The target is a DUF2249 domain-containing protein from Campylobacterota.

Target sequence: MSEFTKIDLDARALEHPKPLEQAIRALRELNDENYLYMLHRKNPIPFIDLASEQGFQTLSREDETGNWHILIAKNPSVTLEELLRV

Starting minibinder sequence: MEEEEGEESEEVRRRKLRRVRRIMREVIREFLRKVRDEGMSLEAIVRGIKDIAPLYREMLKLVL

Computed backbone of the complex, before any changes:
């Protein structure tokens, strides 16, 4: 099946507002062949809502240590649940 | 919608702008909380403003 390129963004050590800045840049780089995998200390609901409103698939899940995994893809054929590593 | 068919109503455009503005208000509110609670130097405050200012433009590019 299709292989999708991961854009990996670890925002956990970034100081406000760098996580949002980098996440917005990543959204602009999304195409049919890649996806965003972001790690964050918080669930960035406003950003996720923005992405969803633009038509991206989104998935967020908290792991056992309290870190948030946020996956976003432009291509509707991506199954984000299968890419999640929680 | 604008990127795929170009006939979105002014109402859709206004909704997107409200979301961007809401996000910016939250960004600014969190920054001001940090200034209030953490005793930031003037230099740190100026740096923070410079980091925040381009976010509005970048989000507008994304949604418009």
């Amino acid at each position: 099946m299709s292989e999708f390129t991961k854009i990996d963004l670890d925002a956990r050590a970034l100081e406000h507002p760098k996580p949002l800045e980098q996440a917005i840049r990543a959204l602009r780089e999304l195409n049919d062949e890649n996806y965003l995998y972001m790690l964050h200390r918080k669930n960035p609901i406003p950003f996720i809502d923005l992405a969803s409103e633009q038509g991206f698939q989104t998935l967020s899940r908290e792991d056992e240590t309290g870190n948030w995994h946020i996956l976003i893809a432009k291509n509707p054929s991506v199954t984000l649940e299968e890419l999640l590593r929680v | 919608m604008e990127e795929e068919e170009g006939e979105e109503s002014e109402e859709v455009r206004r909704r997107k702008l409200r979301r961007v503005r809401r996000i910016m208000r939250e960004v600014i509110r969190e920054f001001l909380r940090k200034v209030r609670d953490e005793g930031m130097s003037l230099e740190a405050i100026v740096r923070g403003i410079k980091d925040i200012a381009p976010l509005y433009r970048e989000m507008l590019k994304l949604v418009l």

Nothing here is measured in a laboratory: all structures and effects on binding are a model's predictions.

## Variant 1: I52D

Q: The binder's Ile52, in helix 2, rests against target Pro17. What does I52D do?

A: It ranks far lower than the starting design, which remains the baseline, the best design so far. The model finds no reliable placement for it, probably because a charged carboxylate is a poor partner for proline's nonpolar ring.

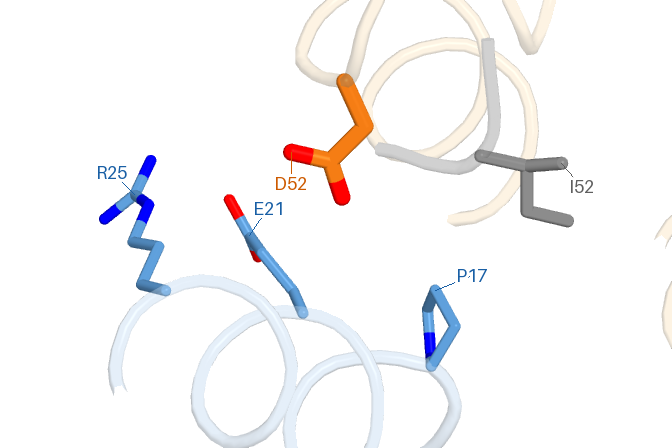
I52D overlaid on the baseline pose, with the old side chain gray, the new one orange, and target Pro17, Glu21 and Arg25 blue. These views use one predicted model apiece and draw its polar contacts as dashes; a bond that most other predictions lack is treated as absent in the text.

## Variant 2: R19A and E58K

Q: Binder Arg19, in helix 1, touches target Leu50 and forms salt bridges with Asp49 and Glu53. Binder Glu58, in helix 2, pairs with target Arg28. How do R19A and E58K fare together?

A: They are predicted to weaken binding greatly and are dropped. The bound arrangement becomes uncertain. Alanine cannot form salt bridges and lysine may repel target Arg28, so either could be responsible.

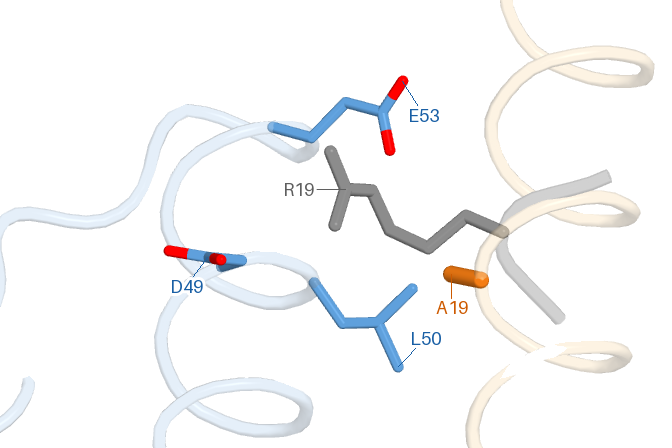
R19A overlaid on the baseline pose near target Asp49, Leu50 and Glu53.

## Variant 3: L55R

Q: Binder Leu55, in helix 2, nestles against target Pro17, Leu20 and Glu21. What follows from L55R?

A: The variant ranks lower and is set aside. It has no dependable pose, suggesting that this largely nonpolar patch accommodates a charge poorly, even with Glu21 nearby.

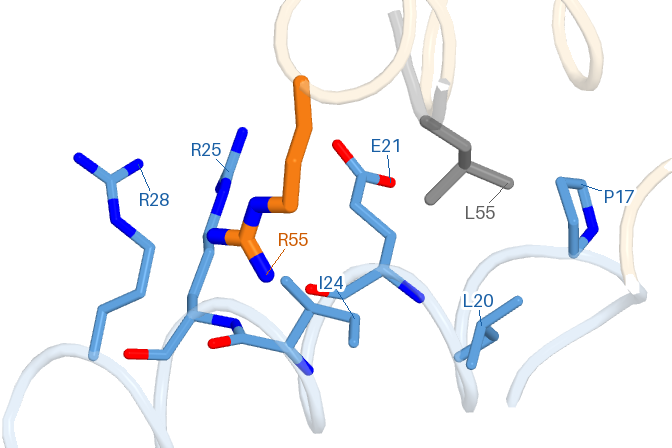
L55R overlaid on the baseline pose near target Pro17, Leu20, Glu21 and Ile24.

## Variant 4: I23Y

Q: On helix 1, binder Ile23 contacts target Pro46 and Leu50. What happens with I23Y?

A: This is predicted to be very harmful, so isoleucine stays. No convincing complex emerges, perhaps because tyrosine's long ring and hydroxyl fit badly against these hydrophobic residues.

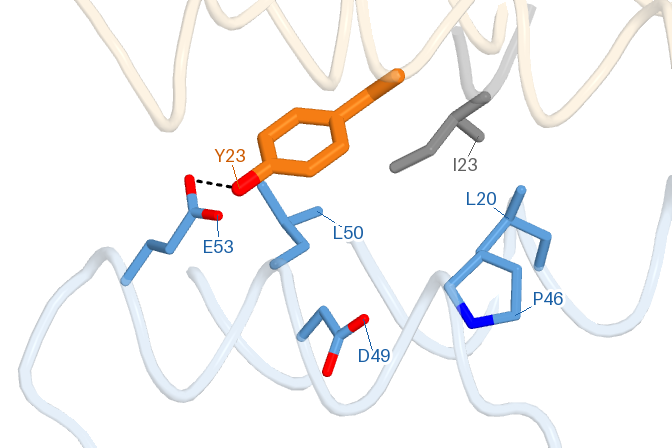
I23Y among target Leu20, Pro46, Asp49, Leu50 and Glu53.

## Variant 5: R15N

Q: Binder Arg15, in helix 1, forms a salt bridge with target Glu53. Does R15N change anything?

A: It is predicted to be harmless but no improvement, and the baseline stands. Asparagine makes no lasting target contact, which suggests the bridge adds little.

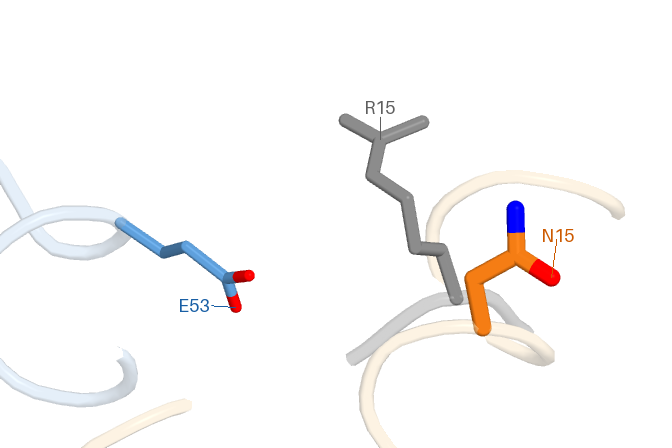
R15N beside target Glu53.

## Variant 6: K16R and L62Y

Q: Binder Lys16, in helix 1, grazes target Glu53 and Gln54. Binder Leu62, in helix 2, lies against target Leu27 and makes a backbone hydrogen bond to Gln54. What about K16R with L62Y?

A: The pair ranks far lower and is discarded. The model cannot settle on a pose. Tyrosine's bulk is a plausible cause, but the two mutations are not tested separately.

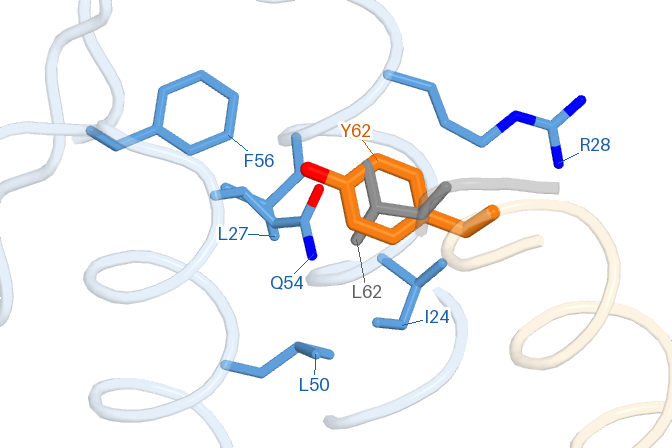
L62Y near target Ile24, Leu27, Gln54 and Phe56.

## Variant 7: A53G

Q: Binder Ala53 sits in helix 2 without a persistent target contact. What is the effect of A53G?

A: Binding is predicted to weaken sharply, and alanine is retained. The binder's placement becomes unreliable. Contacts do not explain this, though flexible glycine may destabilize the helix.

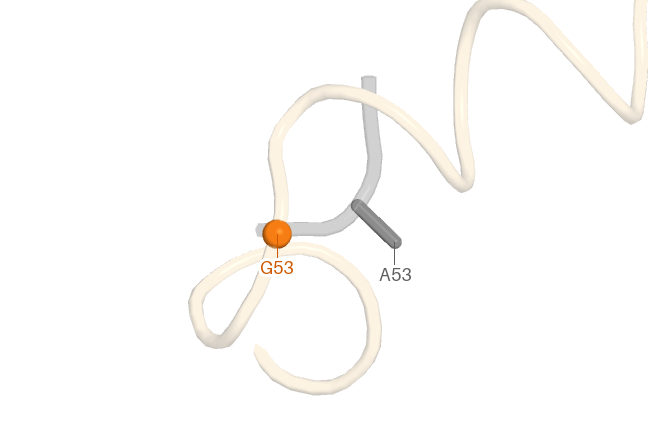
A53G overlaid on the baseline pose, with no target residue close enough to draw.

## Variant 8: K34Y and L62S

Q: Binder Lys34, in helix 1, brushes target Glu15 and His16, while binder Leu62 meets target Leu27 and Gln54. How does K34Y with L62S compare?

A: It ranks far lower, and neither mutation is kept. The pose is unresolved. Small, polar serine may give up leucine's hydrophobic packing, although K34Y could also contribute.

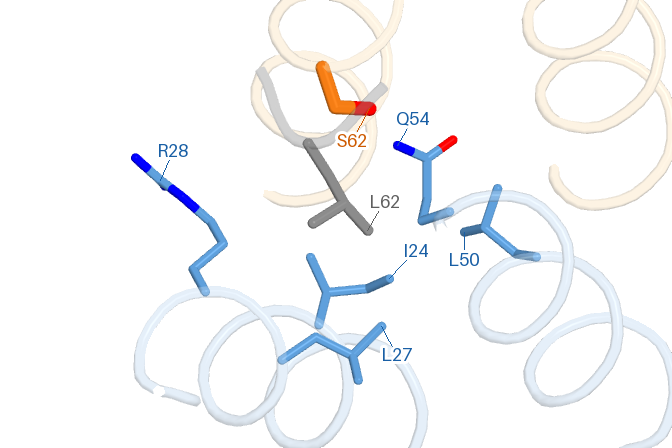
L62S overlaid on the baseline pose near target Ile24, Leu27 and Gln54.

## Variant 9: D51N and L55M

Q: In helix 2, binder Asp51 touches target Pro17 and pairs with Lys18, and binder Leu55 covers target Pro17, Leu20 and Glu21. What do D51N and L55M do?

A: Together they are predicted to be very harmful, leaving the baseline unchanged. No trustworthy pose results. The lost charge, methionine's greater flexibility or both may be the cause.

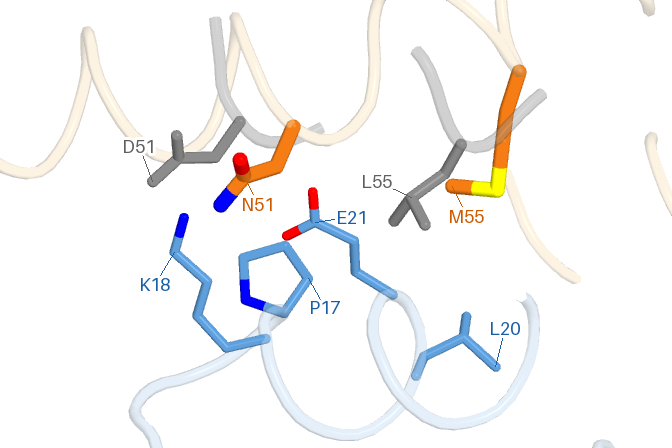
L55M and D51N overlaid on the baseline pose near target Pro17, Lys18, Leu20 and Glu21.

## Variant 10: R22L

Q: Binder Arg22, in helix 1, has no stable contact with the target. Where does R22L rank?

A: It ranks higher and becomes the baseline. Leucine makes no stable target contact either, so the reason may be internal: it favors helices and reduces the crowding of positive charge in an arginine-rich stretch.

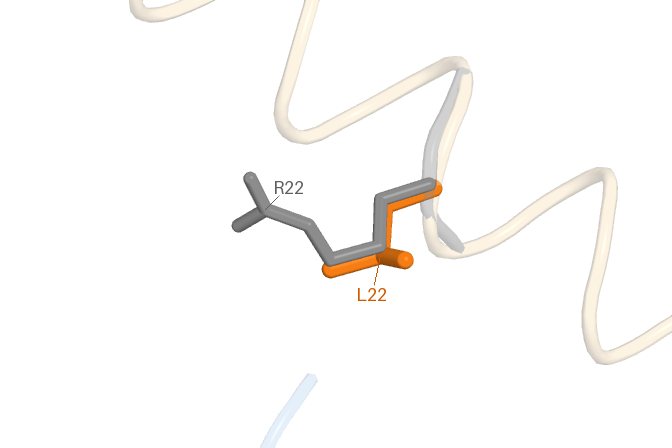
R22L, with no target residue close enough to draw.

## Variant 11: L55F

Q: Binder Leu55 still sits against target Pro17, Leu20 and Glu21. What does L55F bring?

A: It is predicted to weaken binding greatly and is rejected. The model cannot place the binder with confidence. Phenylalanine is also hydrophobic, so size or shape probably matters here.

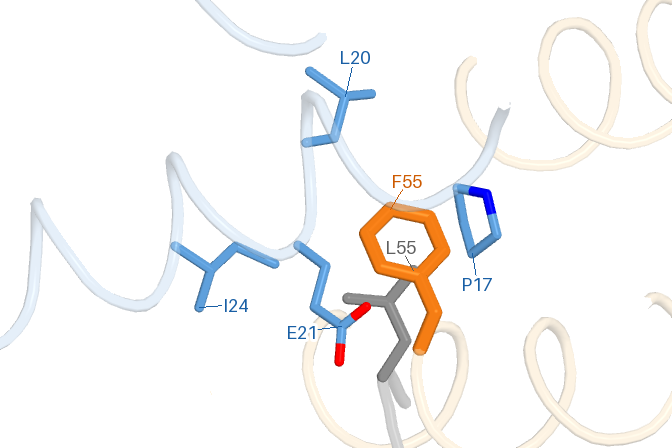
L55F beside target Pro17, Leu20, Glu21 and Ile24.

## Variant 12: R19M and D51N

Q: Binder Arg19 touches target Leu50 and bridges to Asp49 and Glu53. Binder Asp51 touches target Pro17 and bridges to Lys18. What happens with R19M and D51N?

A: They are predicted to strengthen binding, and both join the baseline. Binder Met19 lies along target Asp49, Leu50 and Glu53. Binder Lys16 gains packing and a hydrogen bond with target Gln54, and binder Val20 reaches target Leu50. Binder Asn51 only skims target Pro17, and binder Ile52 loses it. Closer packing of helix 1 may outweigh the lost salt bridges, but neither mutation can take sole credit.

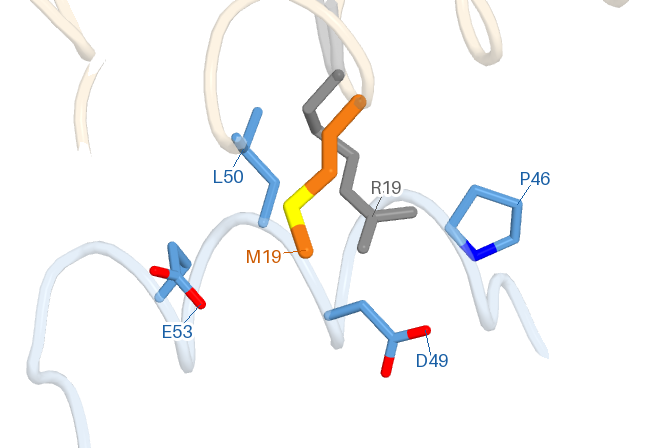
R19M near target Pro46, Asp49, Leu50 and Glu53.

## Variant 13: M19W and L62F

Q: Binder Met19 contacts target Asp49, Leu50 and Glu53, and binder Leu62 meets target Leu27 and Gln54. How do M19W and L62F fare?

A: They rank far lower and are dropped. Binder Trp19 keeps target Asp49 and Leu50 but not Glu53, while binder Phe62 spreads over target Ile24, Leu27, Arg28, Leu50, Gln54 and Phe56. Despite some gains elsewhere, binder Val20 loses target Leu50 and binder Val63 loses target Gln54. One or both rings may shift how the helices sit.

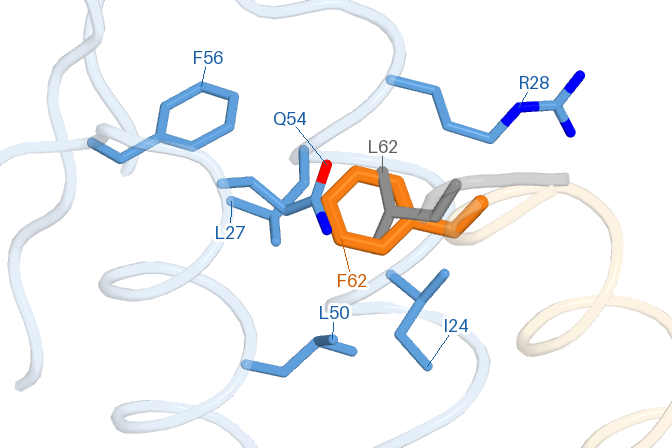
L62F among target Ile24, Leu27, Arg28, Leu50, Gln54 and Phe56.

## Variant 14: P54D

Q: Binder Pro54 lies in helix 2 with no sustained target contact. What does P54D do?

A: It is predicted to be helpful and is carried forward. Aspartate also stays off the target, but binder Leu55 picks up target Leu20, and binder Glu58 adds packing and a salt bridge with target Arg25. Binder Val63 loses target Gln54. Removing proline may let the helix take a more regular shape.

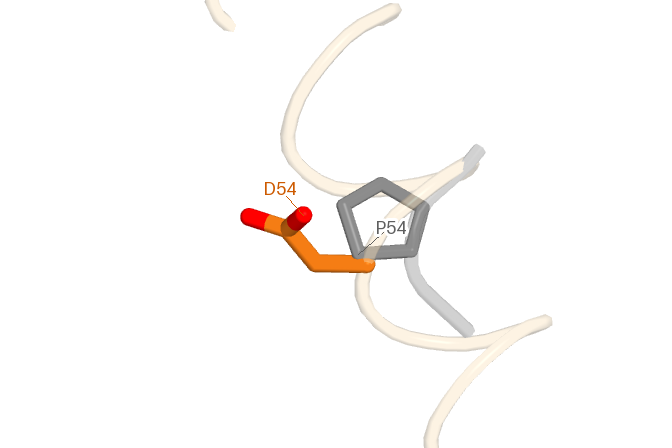
P54D, with no target residue close enough to draw.

## Variant 15: K34R

Q: Binder Lys34 only lightly touches target Glu15 and His16. How does K34R compare?

A: It ranks about level with the baseline and is not adopted. Arginine forms a salt bridge with target Glu15, perhaps too exposed to water to add much.

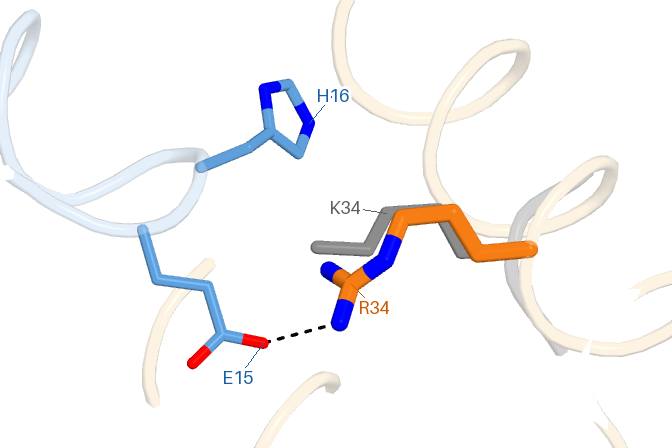
K34R beside target Glu15 and His16.

## Variant 16: L55F

Q: Binder Leu55 now rests on target Leu20 and Glu21. What does L55F do in this setting?

A: Again it ranks far lower, so leucine stays. The ring contacts target Pro17, Leu20, Glu21 and Ile24, but binder Val20 loses target Leu50, and binder Val27 loses its backbone hydrogen bond to target His16. The extra bulk may lever helix 1 away.

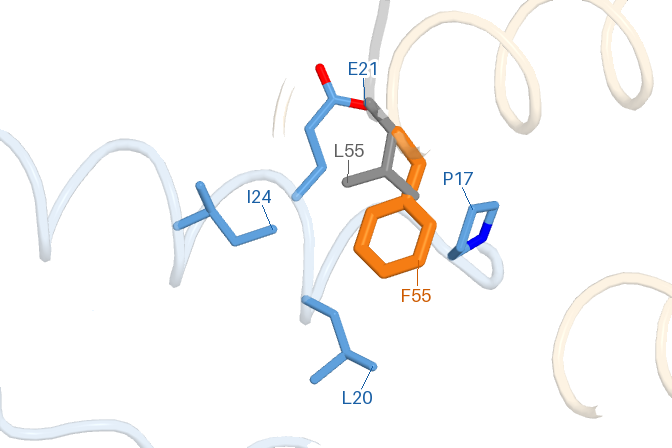
L55F near target Pro17, Leu20, Glu21 and Ile24.

## Variant 17: E58D

Q: Binder Glu58 leans on target Arg25 and forms salt bridges with it and Arg28. What is the effect of E58D?

A: Binding is predicted to strengthen, and this becomes the baseline. Aspartate keeps both bridges, and binder Leu62 gains target Phe56. Meanwhile, binder Val27 loses target His16, binder Asn51 loses target Pro17, and binder Glu38 nears the like-charged target Glu15. The shorter side chain may draw the end of helix 2 inward.

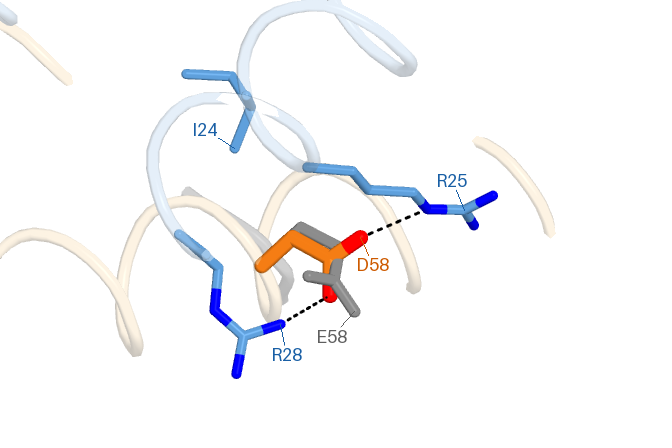
E58D beside target Ile24, Arg25 and Arg28.

## What the target wants

The best design carries R19M, R22L, D51N, P54D and E58D. It ranks far higher than the start and has a confidently predicted interface.

Final sequence: MEEEEGEESEEVRRRKLRMVRLIMREVIREFLRKVRDEGMSLEAIVRGIKNIADLYRDMLKLVL

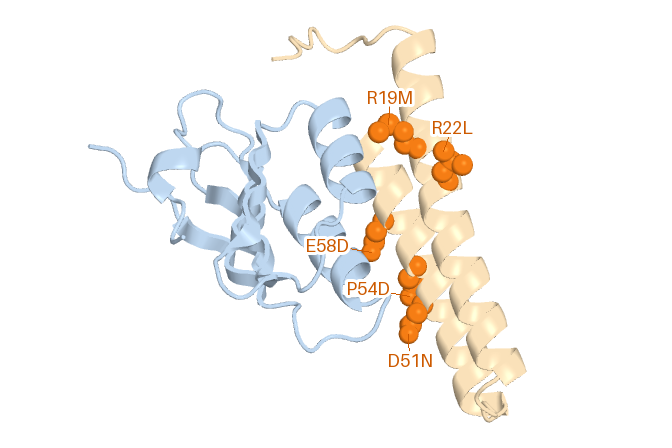
The final complex, with the target pale blue, the binder pale orange and the mutated side chains as orange spheres.

The predictions favor medium-sized, nonaromatic hydrophobic side chains at the center of the interface. On helix 1, binder Met19, Val20 and Ile23 gather around target Leu50. On helix 2, binder Leu55, Met59 and Leu62 cover target Leu20, Ile24, Leu27 and Phe56. At the edges, they favor a short acid at binder position 58, facing target Arg25 and Arg28, and the best design has binder Lys16 hydrogen-bonded to target Gln54. Salt bridges from binder positions 15 and 34 appear to matter little.

Away from direct contact, the predictions prefer binder Leu22, Ala53 and Asp54. They argue against aspartate at binder position 52, glycine at 53, arginine at 55 and aromatic rings at 23 or 55. Rings at 19 and 62 also look risky, though they appear only in paired mutations.